# Side-chain replacements in a minibinder for an Aphanomyces astaci protein

The target is a GST C-terminal domain-containing protein from Aphanomyces astaci, possibly just one domain of it: MHSGFSALRDTCNNIVGLRIKLHSTDNAFAADLARLSALIKQGLTSFGGPFLAGPTFTAADAMYCPVAFRFQTYGISVADADVNAYFDRLRNLTLMQEWEQVALAEPYRIQKYEDVARQVGVVVSDLRKA

The starting binder has 93 residues: GKISIEDILKKKGGDLSSKFFKKFLEMLQKLFDDYNEPEEKIFLEALEENADQFFKLFEKNEELFEDIFENPSELKLFKKALAKAFKQSIESS

Predicted complex (target, then binder):
């Protein structure tokens, strides 16, 4: 049985303060995005939104908060506007904005994430404060 | 009696290998290490109510989320988001 999001995972490690233009993506990456989009859309339609299990934020949404910020870092969107709006909604939650500001202020760097970001794309901007 | 995270997950059971189940359980226990006793109870109650959806989402997305648990910033974000979700789940029930 094939594992899930290998191509997306290998391409999109997260540094929340970076904005990165990816060099290229392949069919495996596109398939991972399509599968992720289908999973989110299914939750939104099955339970009416605006969150995956209905009107309130649950543990299901919590699992996708890091993904929502990876979309921002790498400039990723999907064809489904509702799914893009869902990830915007997660990033704009007060608690997520608070976490983002703390992360932007962190002075230390993890070199392997810095290296991968620059292997997969061009750093367009760096919003980190240290 | 107390119900452990392992007991909750076994009641909601998937068909995953013991290796995957153990890894998932260890990650949930790591999240729990930082909670005080009242938050622990909230987490267990909410996990029991949401276990099937949470497990299925993690199972389908295991490799995508694997680096999150080893990335300190993303793990911190996930822990804060999860705590919020469980508090809201208890208040809604």
């Amino acid at each position: 049985m094939h594992s899930g999001f290998s191509a997306l995972r290998d391409t999109c490690n997260n540094i929340v303060g970076l904005r990165i233009k990816l060099h290229s993506t392949d069919n495996a990456f596109a398939a991972d995005l399509a599968r992720l989009s289908a999973l989110i859309k299914q939750g939104l339609t099955s339970f009416g939104g605006p969150f995956l299990a209905g009107p309130t934020f649950t543990a299901a949404d919590a699992m996708y908060c890091p993904v929502a910020f990876r979309f921002q870092t790498y400039g990723i969107s999907v064809a489904d506007a509702d799914v893009n709006a869902y990830f915007d909604r997660l990033r704009n939650l007060t608690l997520m904005q608070e976490w983002e500001q703390v992360a932007l202020a962190e002075p230390y760097r993890i070199q392997k994430y810095e290296d991968v970001a620059r292997q997969v794309g061009v750093v367009v901007s760096d919003l980190r404060k240290a | 009696g107390k119900i452990s995270i392992e007991d909750i997950l076994k009641k909601k059971g998937g068909d995953l290998s013991s290796k995957f189940f153990k890894k998932f359980l260890e990650m949930l226990q790591k999240l729990f290490d930082d909670y005080n006793e009242p938050e622990e109870k909230i987490f267990l109650e909410a996990l029991e109510e949401n276990a099937d959806q949470f497990f299925k989402l993690f199972e389908k997305n295991e490799e995508l989320f694997e680096d999150i648990f080893e990335n300190p910033s993303e793990l911190k974000l996930f822990k804060k988001a999860l705590a919020k979700a469980f508090k809201q789940s208890i208040e809604s029930s």

The binder's third, fourth and fifth helices meet a largely nonpolar target surface that includes Phe57, Ala62 through Pro66, Phe69, Met96 and Trp99, with Arg9 and Arg70 offering charged partners. Every structure and outcome here is computed, not measured. All replacements are in the binder, and each variant is compared with the parent, the best design so far.

## Tyrosine at 65 and 78

Does tyrosine in place of both Phe65 and Phe78 enhance affinity? No, predicted affinity is diminished. Both parent rings touch target Met63, with Phe65 also on target Tyr64 and Phe78 on target Ala62. The variant cannot be placed reliably, perhaps because burying hydroxyls here is costly.

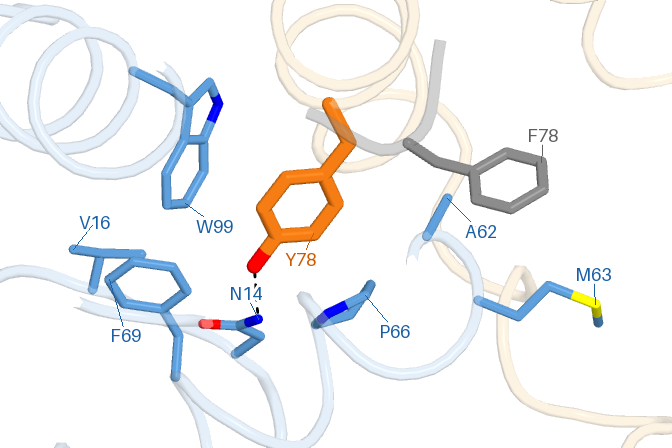
Tyrosine in place of Phe78 near target Ala62, Met63 and Pro66, with the old side chain gray, the new one orange and target residues blue. Here and below, any dashes link polar atoms that lie close in one sampled model; a bond that most other predictions lack is treated as absent in the text.

## Glutamine at 63, tryptophan at 78

Do glutamine in place of Glu63 and tryptophan in place of Phe78 help, hurt or make no difference? They hurt predicted binding. Parent Glu63 hydrogen-bonds to target Ser6 and Arg9, but the variant's pose is uncertain. Lost charge or a larger ring crowding target Met63 could be responsible.

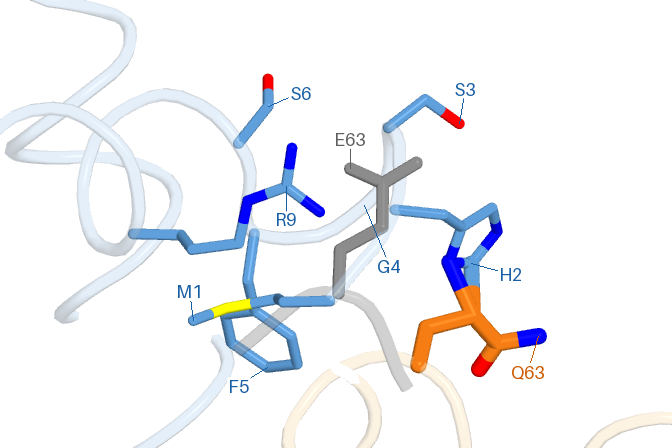
Glutamine in place of Glu63, near target Ser3, Ser6 and Arg9.

## Alanine at 64, tyrosine at 82

What are alanine in place of Leu64 and tyrosine in place of Leu82 likely to do to binding? They are predicted to diminish it, and no dependable pose emerges. Alanine may be too short to reach Leu64's target partners, Phe5, Leu8 and Val67, while tyrosine may crowd target Ala59 and Ala62.

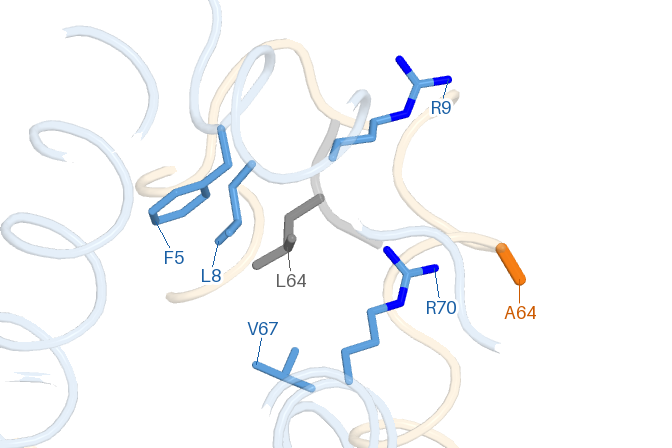
Alanine in place of Leu64, overlaid on the parent's pose near target Phe5, Leu8 and Val67.

## Tyrosine at 57, glutamine at 81

Do tyrosine in place of Leu57 and glutamine in place of Ala81 hurt or help? They hurt modelled binding, leaving the arrangement unresolved. Parent Leu57 rests on target Ala60 and Tyr64, and Ala81 on target Phe57, Ala62 and Cys65. A polar amide may suit that second, greasy patch poorly.

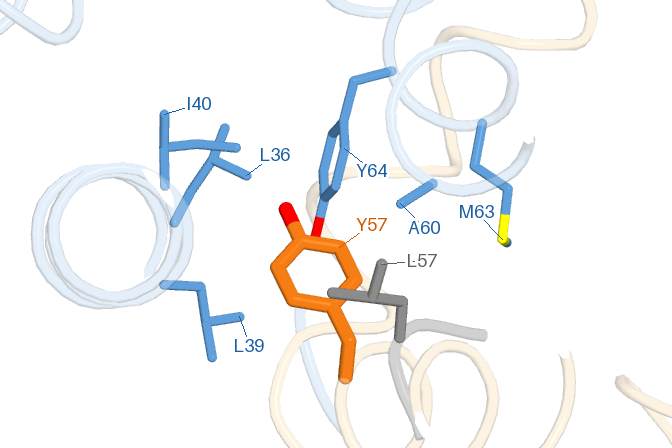
Tyrosine in place of Leu57, overlaid on the parent's pose near target Leu39, Ala60 and Tyr64.

## Arginine at 85, tyrosine at 86

How would binding shift with arginine in place of Ala85 and tyrosine in place of Phe86? It is predicted to weaken. Parent Ala85 sits against target Phe57 and Thr58, while Phe86 only grazes target Ala59. Arginine may not fit, though without a trustworthy pose this remains a guess.

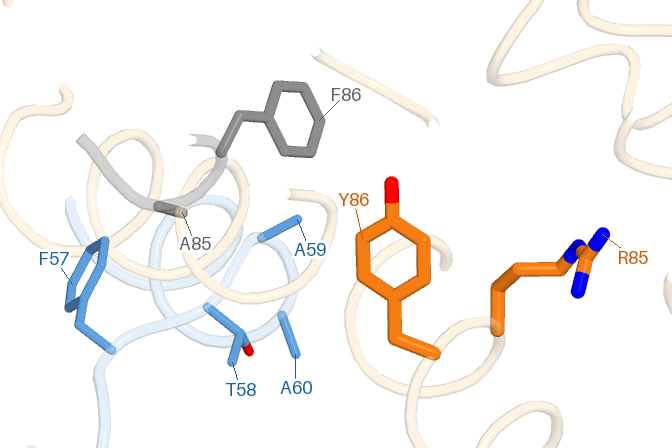
Arginine and tyrosine in place of Ala85 and Phe86, overlaid on the parent's pose near target Phe57 through Ala60.

## Glutamate at 65, lysine at 77

Would glutamate in place of Phe65 and lysine in place of Leu77 compromise the binder's hold? Yes, the hold is predicted to loosen, with no clear pose. Parent Leu77 nestles among target Cys65, Pro66, Phe69, Met96 and Trp99. Both replacements put charge where nonpolar packing was, which probably costs favorable contacts with water.

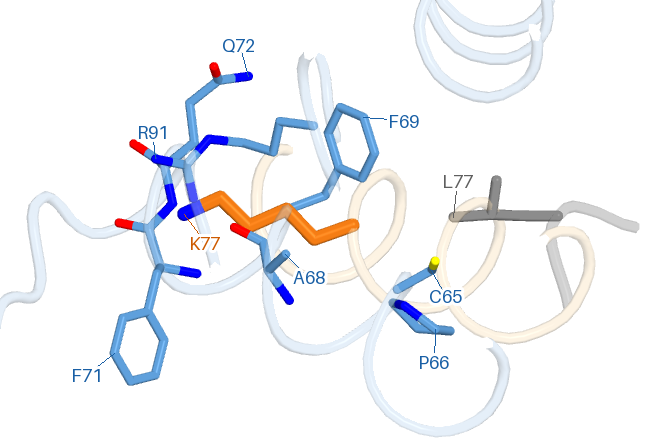
Lysine in place of Leu77, overlaid on the parent's pose near target Cys65, Pro66 and Phe69.

## Tyrosine at 64, threonine at 65

Do tyrosine in place of Leu64 and threonine in place of Phe65 enhance affinity? No, computed affinity falls, and the binder's position is uncertain. Tyrosine may fit poorly by target Phe5, Leu8 and Val67, and threonine offers little surface to cover target Met63 and Tyr64.

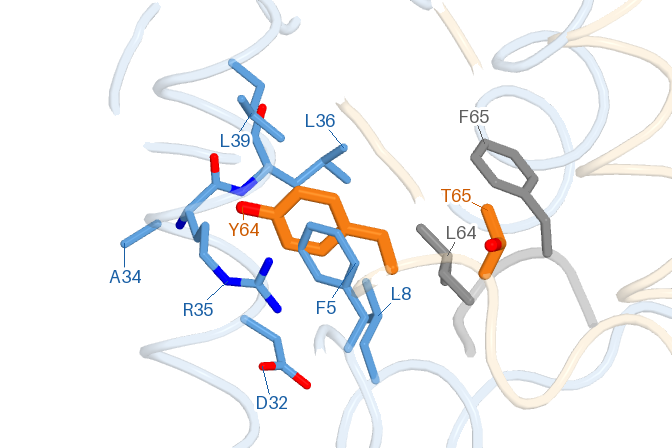
Tyrosine and threonine in place of Leu64 and Phe65, overlaid on the parent's pose near target Phe5, Leu8 and Leu36.

## Histidine at 57, aspartate at 63

Are histidine in place of Leu57 and aspartate in place of Glu63 helpful, harmful or neutral? They help predicted binding, and this variant becomes the parent. His57 gives up target Ala60, reaches target Leu39 and Leu52, and adds a hydrogen bond to target Tyr64. A compact polar ring can both pack and bond, which may suit this spot. Asp63 trades target Ser3, Ser6 and Arg9 for packing and a backbone hydrogen bond at target Phe5, so either replacement could contribute.

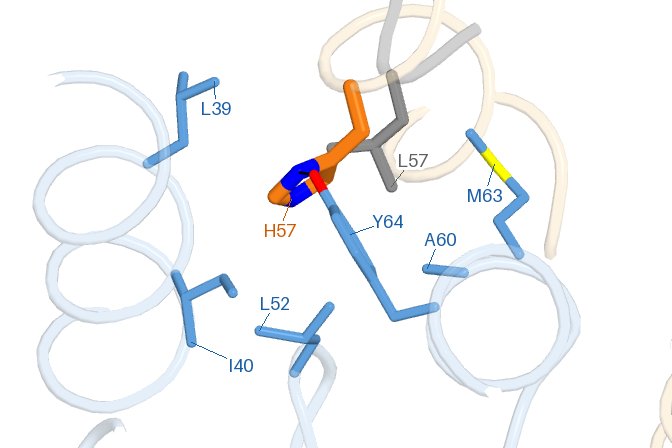
Histidine in place of Leu57, near target Leu39, Leu52 and Tyr64.

## Histidine at 71, arginine at 72, glycine at 85

What are histidine in place of Asn71, arginine in place of Pro72 and glycine in place of Ala85 likely to do? They sharply diminish predicted binding, and no credible pose remains. Parent Asn71 bonds to the backbone of target Asn14 and touches target Tyr113, while Pro72 meets target Ile110. Those contacts may be disturbed, and glycine may loosen the helix beside target Phe57.

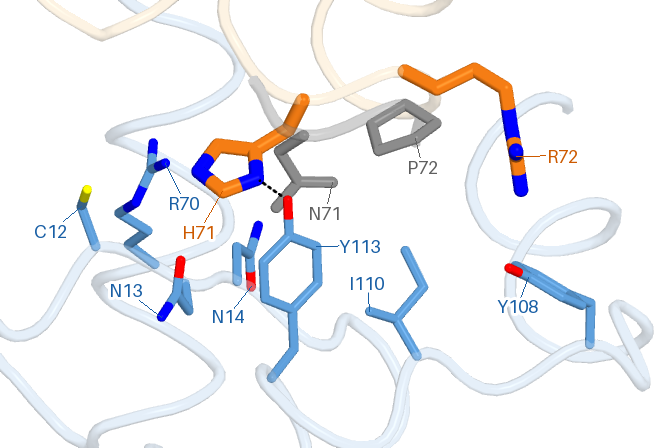
Histidine and arginine in place of Asn71 and Pro72, near target Asn14, Ile110 and Tyr113.

## Valine at 53, methionine at 81

Do valine in place of Gln53 and methionine in place of Ala81 hurt or help? They help predicted binding greatly, and both carry forward. Val53 keeps target Phe47 and adds target Leu52 and Ala53. Met81 retains alanine's contacts and extends to target Leu95 and Met96, suggesting room for a long, flexible, nonpolar chain. Together they apparently outweigh hydrogen bonds lost elsewhere, including binder Asn61's to target Tyr64.

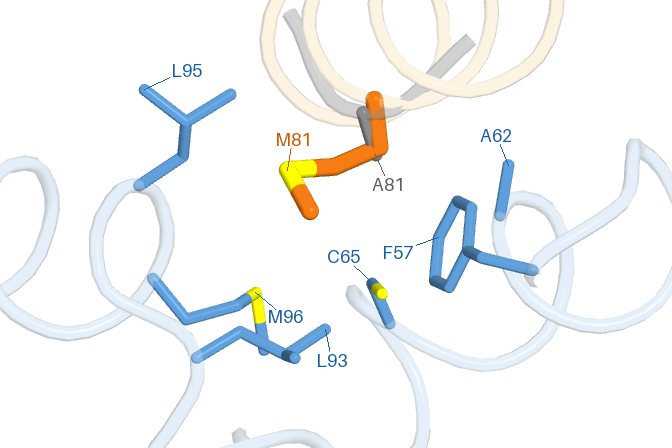
Methionine in place of Ala81, near target Phe57, Cys65, Leu95 and Met96.

## Alanine at 56, arginine at 88

How would binding shift with alanine in place of Lys56 and arginine in place of Gln88? It is predicted to weaken greatly, with the pose left in doubt. Parent Lys56 leans on target Leu39, and Gln88 only brushes target Phe57. These modest contacts hardly explain so large a loss.

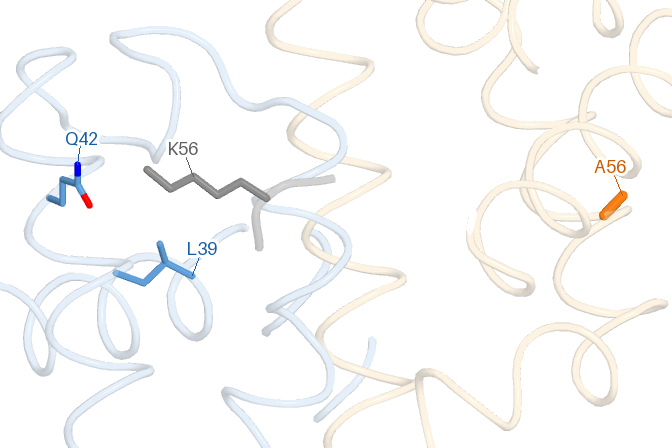
Alanine in place of Lys56, overlaid on the parent's pose near target Leu39 and Gln42.

## Arginine at 80 and 88

Would arginine in place of both Lys80 and Gln88 compromise the hold? Yes, the modelled hold weakens. Lys80 lies across target Leu95 and Trp99, whereas Arg80 keeps only Trp99, and Arg88 still just skims target Phe57. Because a pose survives with Arg88 here, losing Lys56 may be the larger problem in the previous variant.

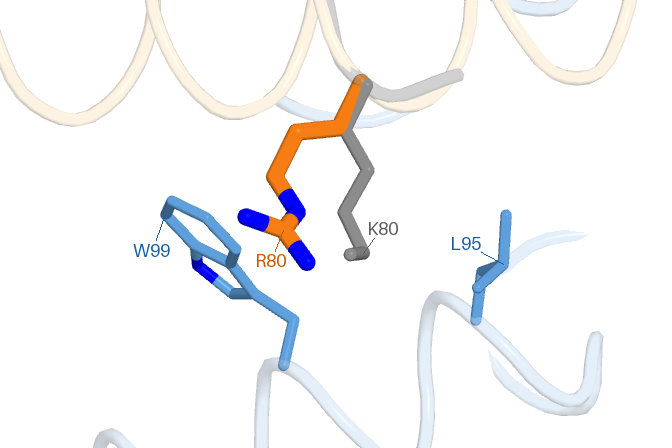
Arginine in place of Lys80, near target Leu95 and Trp99.

## Threonine at 61, methionine at 77

Do threonine in place of Asn61 and methionine in place of Leu77 enhance affinity? No, predicted affinity drops steeply. Thr61 settles on target Leu39, which asparagine only grazes. Met77 gains target Cys65 but loses target Met96, and binder Lys80 leaves target Leu95. Leucine's shape may fit better, though these shifts seem small for such a drop.

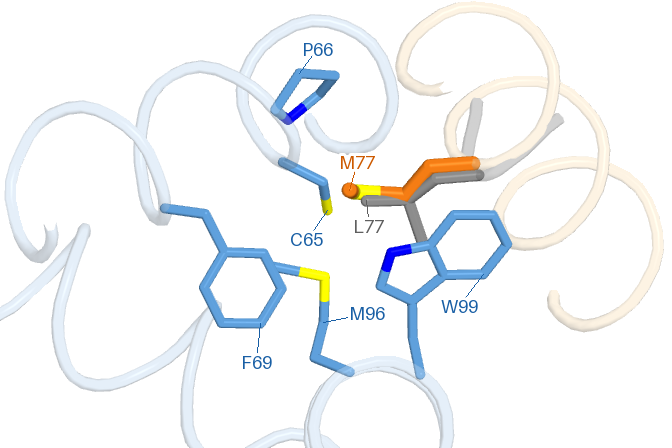
Methionine in place of Leu77, near target Cys65, Phe69, Met96 and Trp99.

## Histidine at 64, proline at 84

Do histidine in place of Leu64 and proline in place of Lys84 help, hurt or change nothing? They hurt computed binding, despite a new salt bridge from binder Asp63 to target Arg9. His64 keeps target Phe5 and Val67 but is more polar than leucine. Pro84 retains target Leu95, loses target Phe57 and may distort the fifth helix.

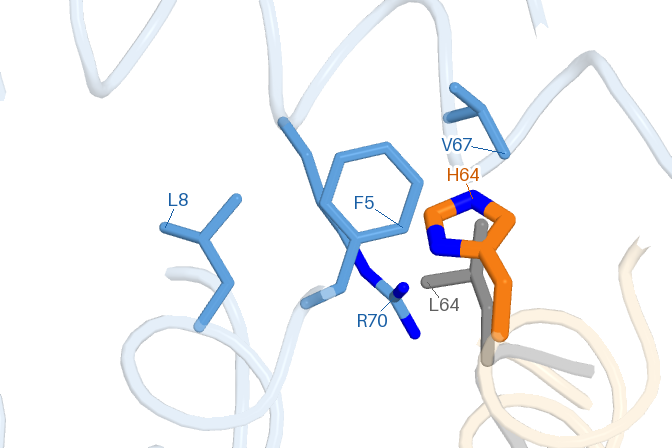
Histidine in place of Leu64, near target Phe5, Leu8 and Val67.

## Lysine at 45, phenylalanine at 73, asparagine at 92

What are lysine in place of Glu45, phenylalanine in place of Ser73 and asparagine in place of Ser92 likely to do? They enhance predicted binding, and all three enter the parent. Ser73 scarcely reaches target Trp99, whereas Phe73 spreads over target Thr11, Cys12, Asn13, Ile110 and Tyr113. Lys45 has no lasting target contact, and Asn92 only brushes target Thr56. The broad ring is a plausible contributor, though no variant isolates it.

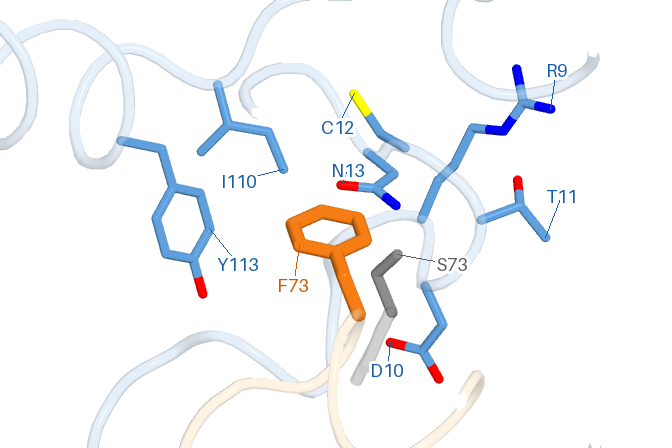
Phenylalanine in place of Ser73, near target Thr11, Cys12, Asn13, Ile110 and Tyr113.

## Isoleucine at 77, serine at 81

Do isoleucine in place of Leu77 and serine in place of Met81 hurt or help? They hurt predicted binding badly. Ile77 keeps leucine's partners, but Ser81 loses target Cys65, Leu95 and Met96, and binder Phe73 slips off target Cys12 and Asn13. Serine probably leaves a gap, and isoleucine's earlier branching may also alter the fit.

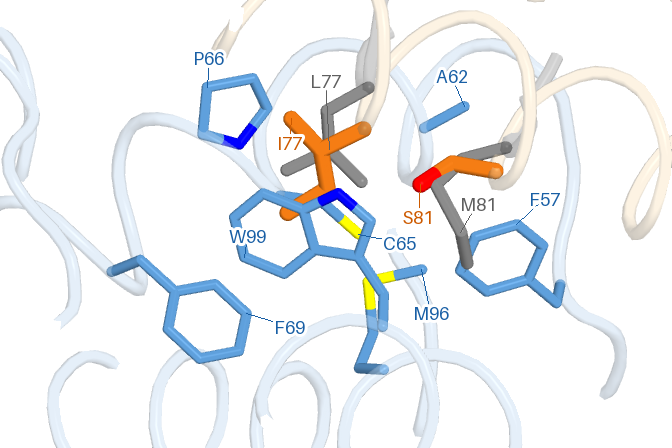
Isoleucine and serine in place of Leu77 and Met81, near target Phe57, Cys65, Met96 and Trp99.

## Glutamate at 60, phenylalanine at 77

How would binding shift with glutamate in place of Lys60 and phenylalanine in place of Leu77? It is predicted to weaken markedly. Glu60 forms a salt bridge with target Arg35, which lysine merely skims, and Phe77 keeps leucine's partners. However, binder Leu64, Ile68 and Phe73 lose target Leu36, Met63 and Cys12, respectively. The larger ring may displace the surrounding packing.

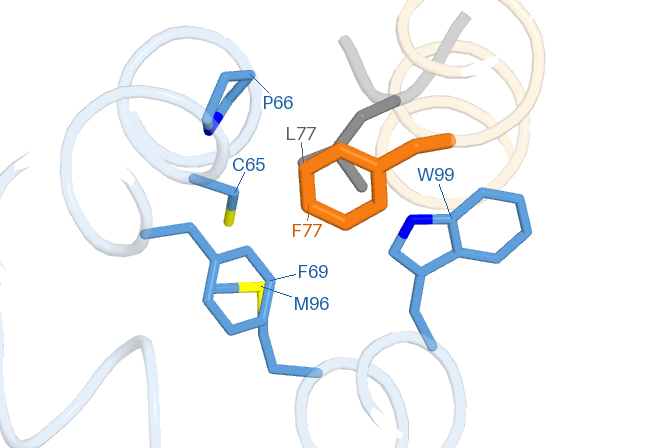
Phenylalanine in place of Leu77, near target Cys65, Pro66, Phe69, Met96 and Trp99.

## What this target wants from a binder

The best design carries Lys45, Val53, His57, Asp63, Phe73, Met81 and Asn92. Its modelled interface is confident, and its predicted binding is far better than the starting binder's: GKISIEDILKKKGGDLSSKFFKKFLEMLQKLFDDYNEPEEKIFLKALEENADVFFKHFEKNEDLFEDIFENPFELKLFKKMLAKAFKQSIENS

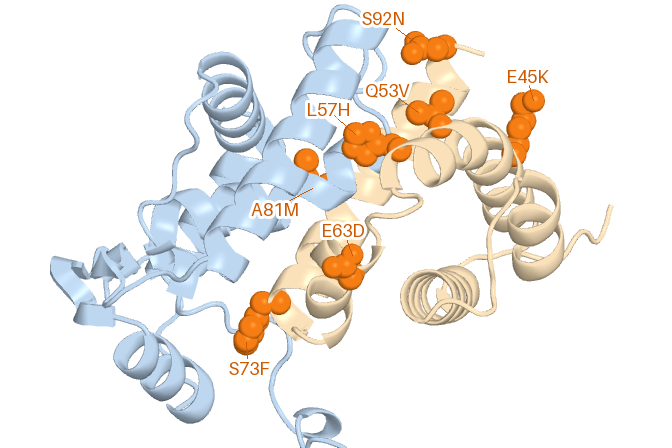
The final complex, with the target pale blue, the binder pale orange and side chains that differ from the start as orange spheres.

The predictions favor a close-fitting nonpolar core. On the binder's fifth helix, that means leucine at 77 against target Phe69 and Trp99, long, flexible methionine at 81 reaching target Leu95 and Met96, and a broad ring at 73 by target Ile110 and Tyr113. Binder phenylalanines 54, 58, 65 and 78 surround target Met63, while Leu64 ends up against target Leu36.

Around this core, the models favor histidine at 57 bonding to target Tyr64, lysines at 80 and 84 lying on target Leu95, and small alanine at 85. In the final model, binder Asp63 pairs with target Arg35, and binder Asp67 and Glu74 with target Arg70.

The predictions argue against polar or charged groups in the core, shrinking Met81, and proline or glycine within the fifth helix. Every variant replacing Leu64, Phe65, Leu77 or Phe78 fares worse, even where a salt bridge is gained. Since replacements always come in groups, each positional preference remains an inference.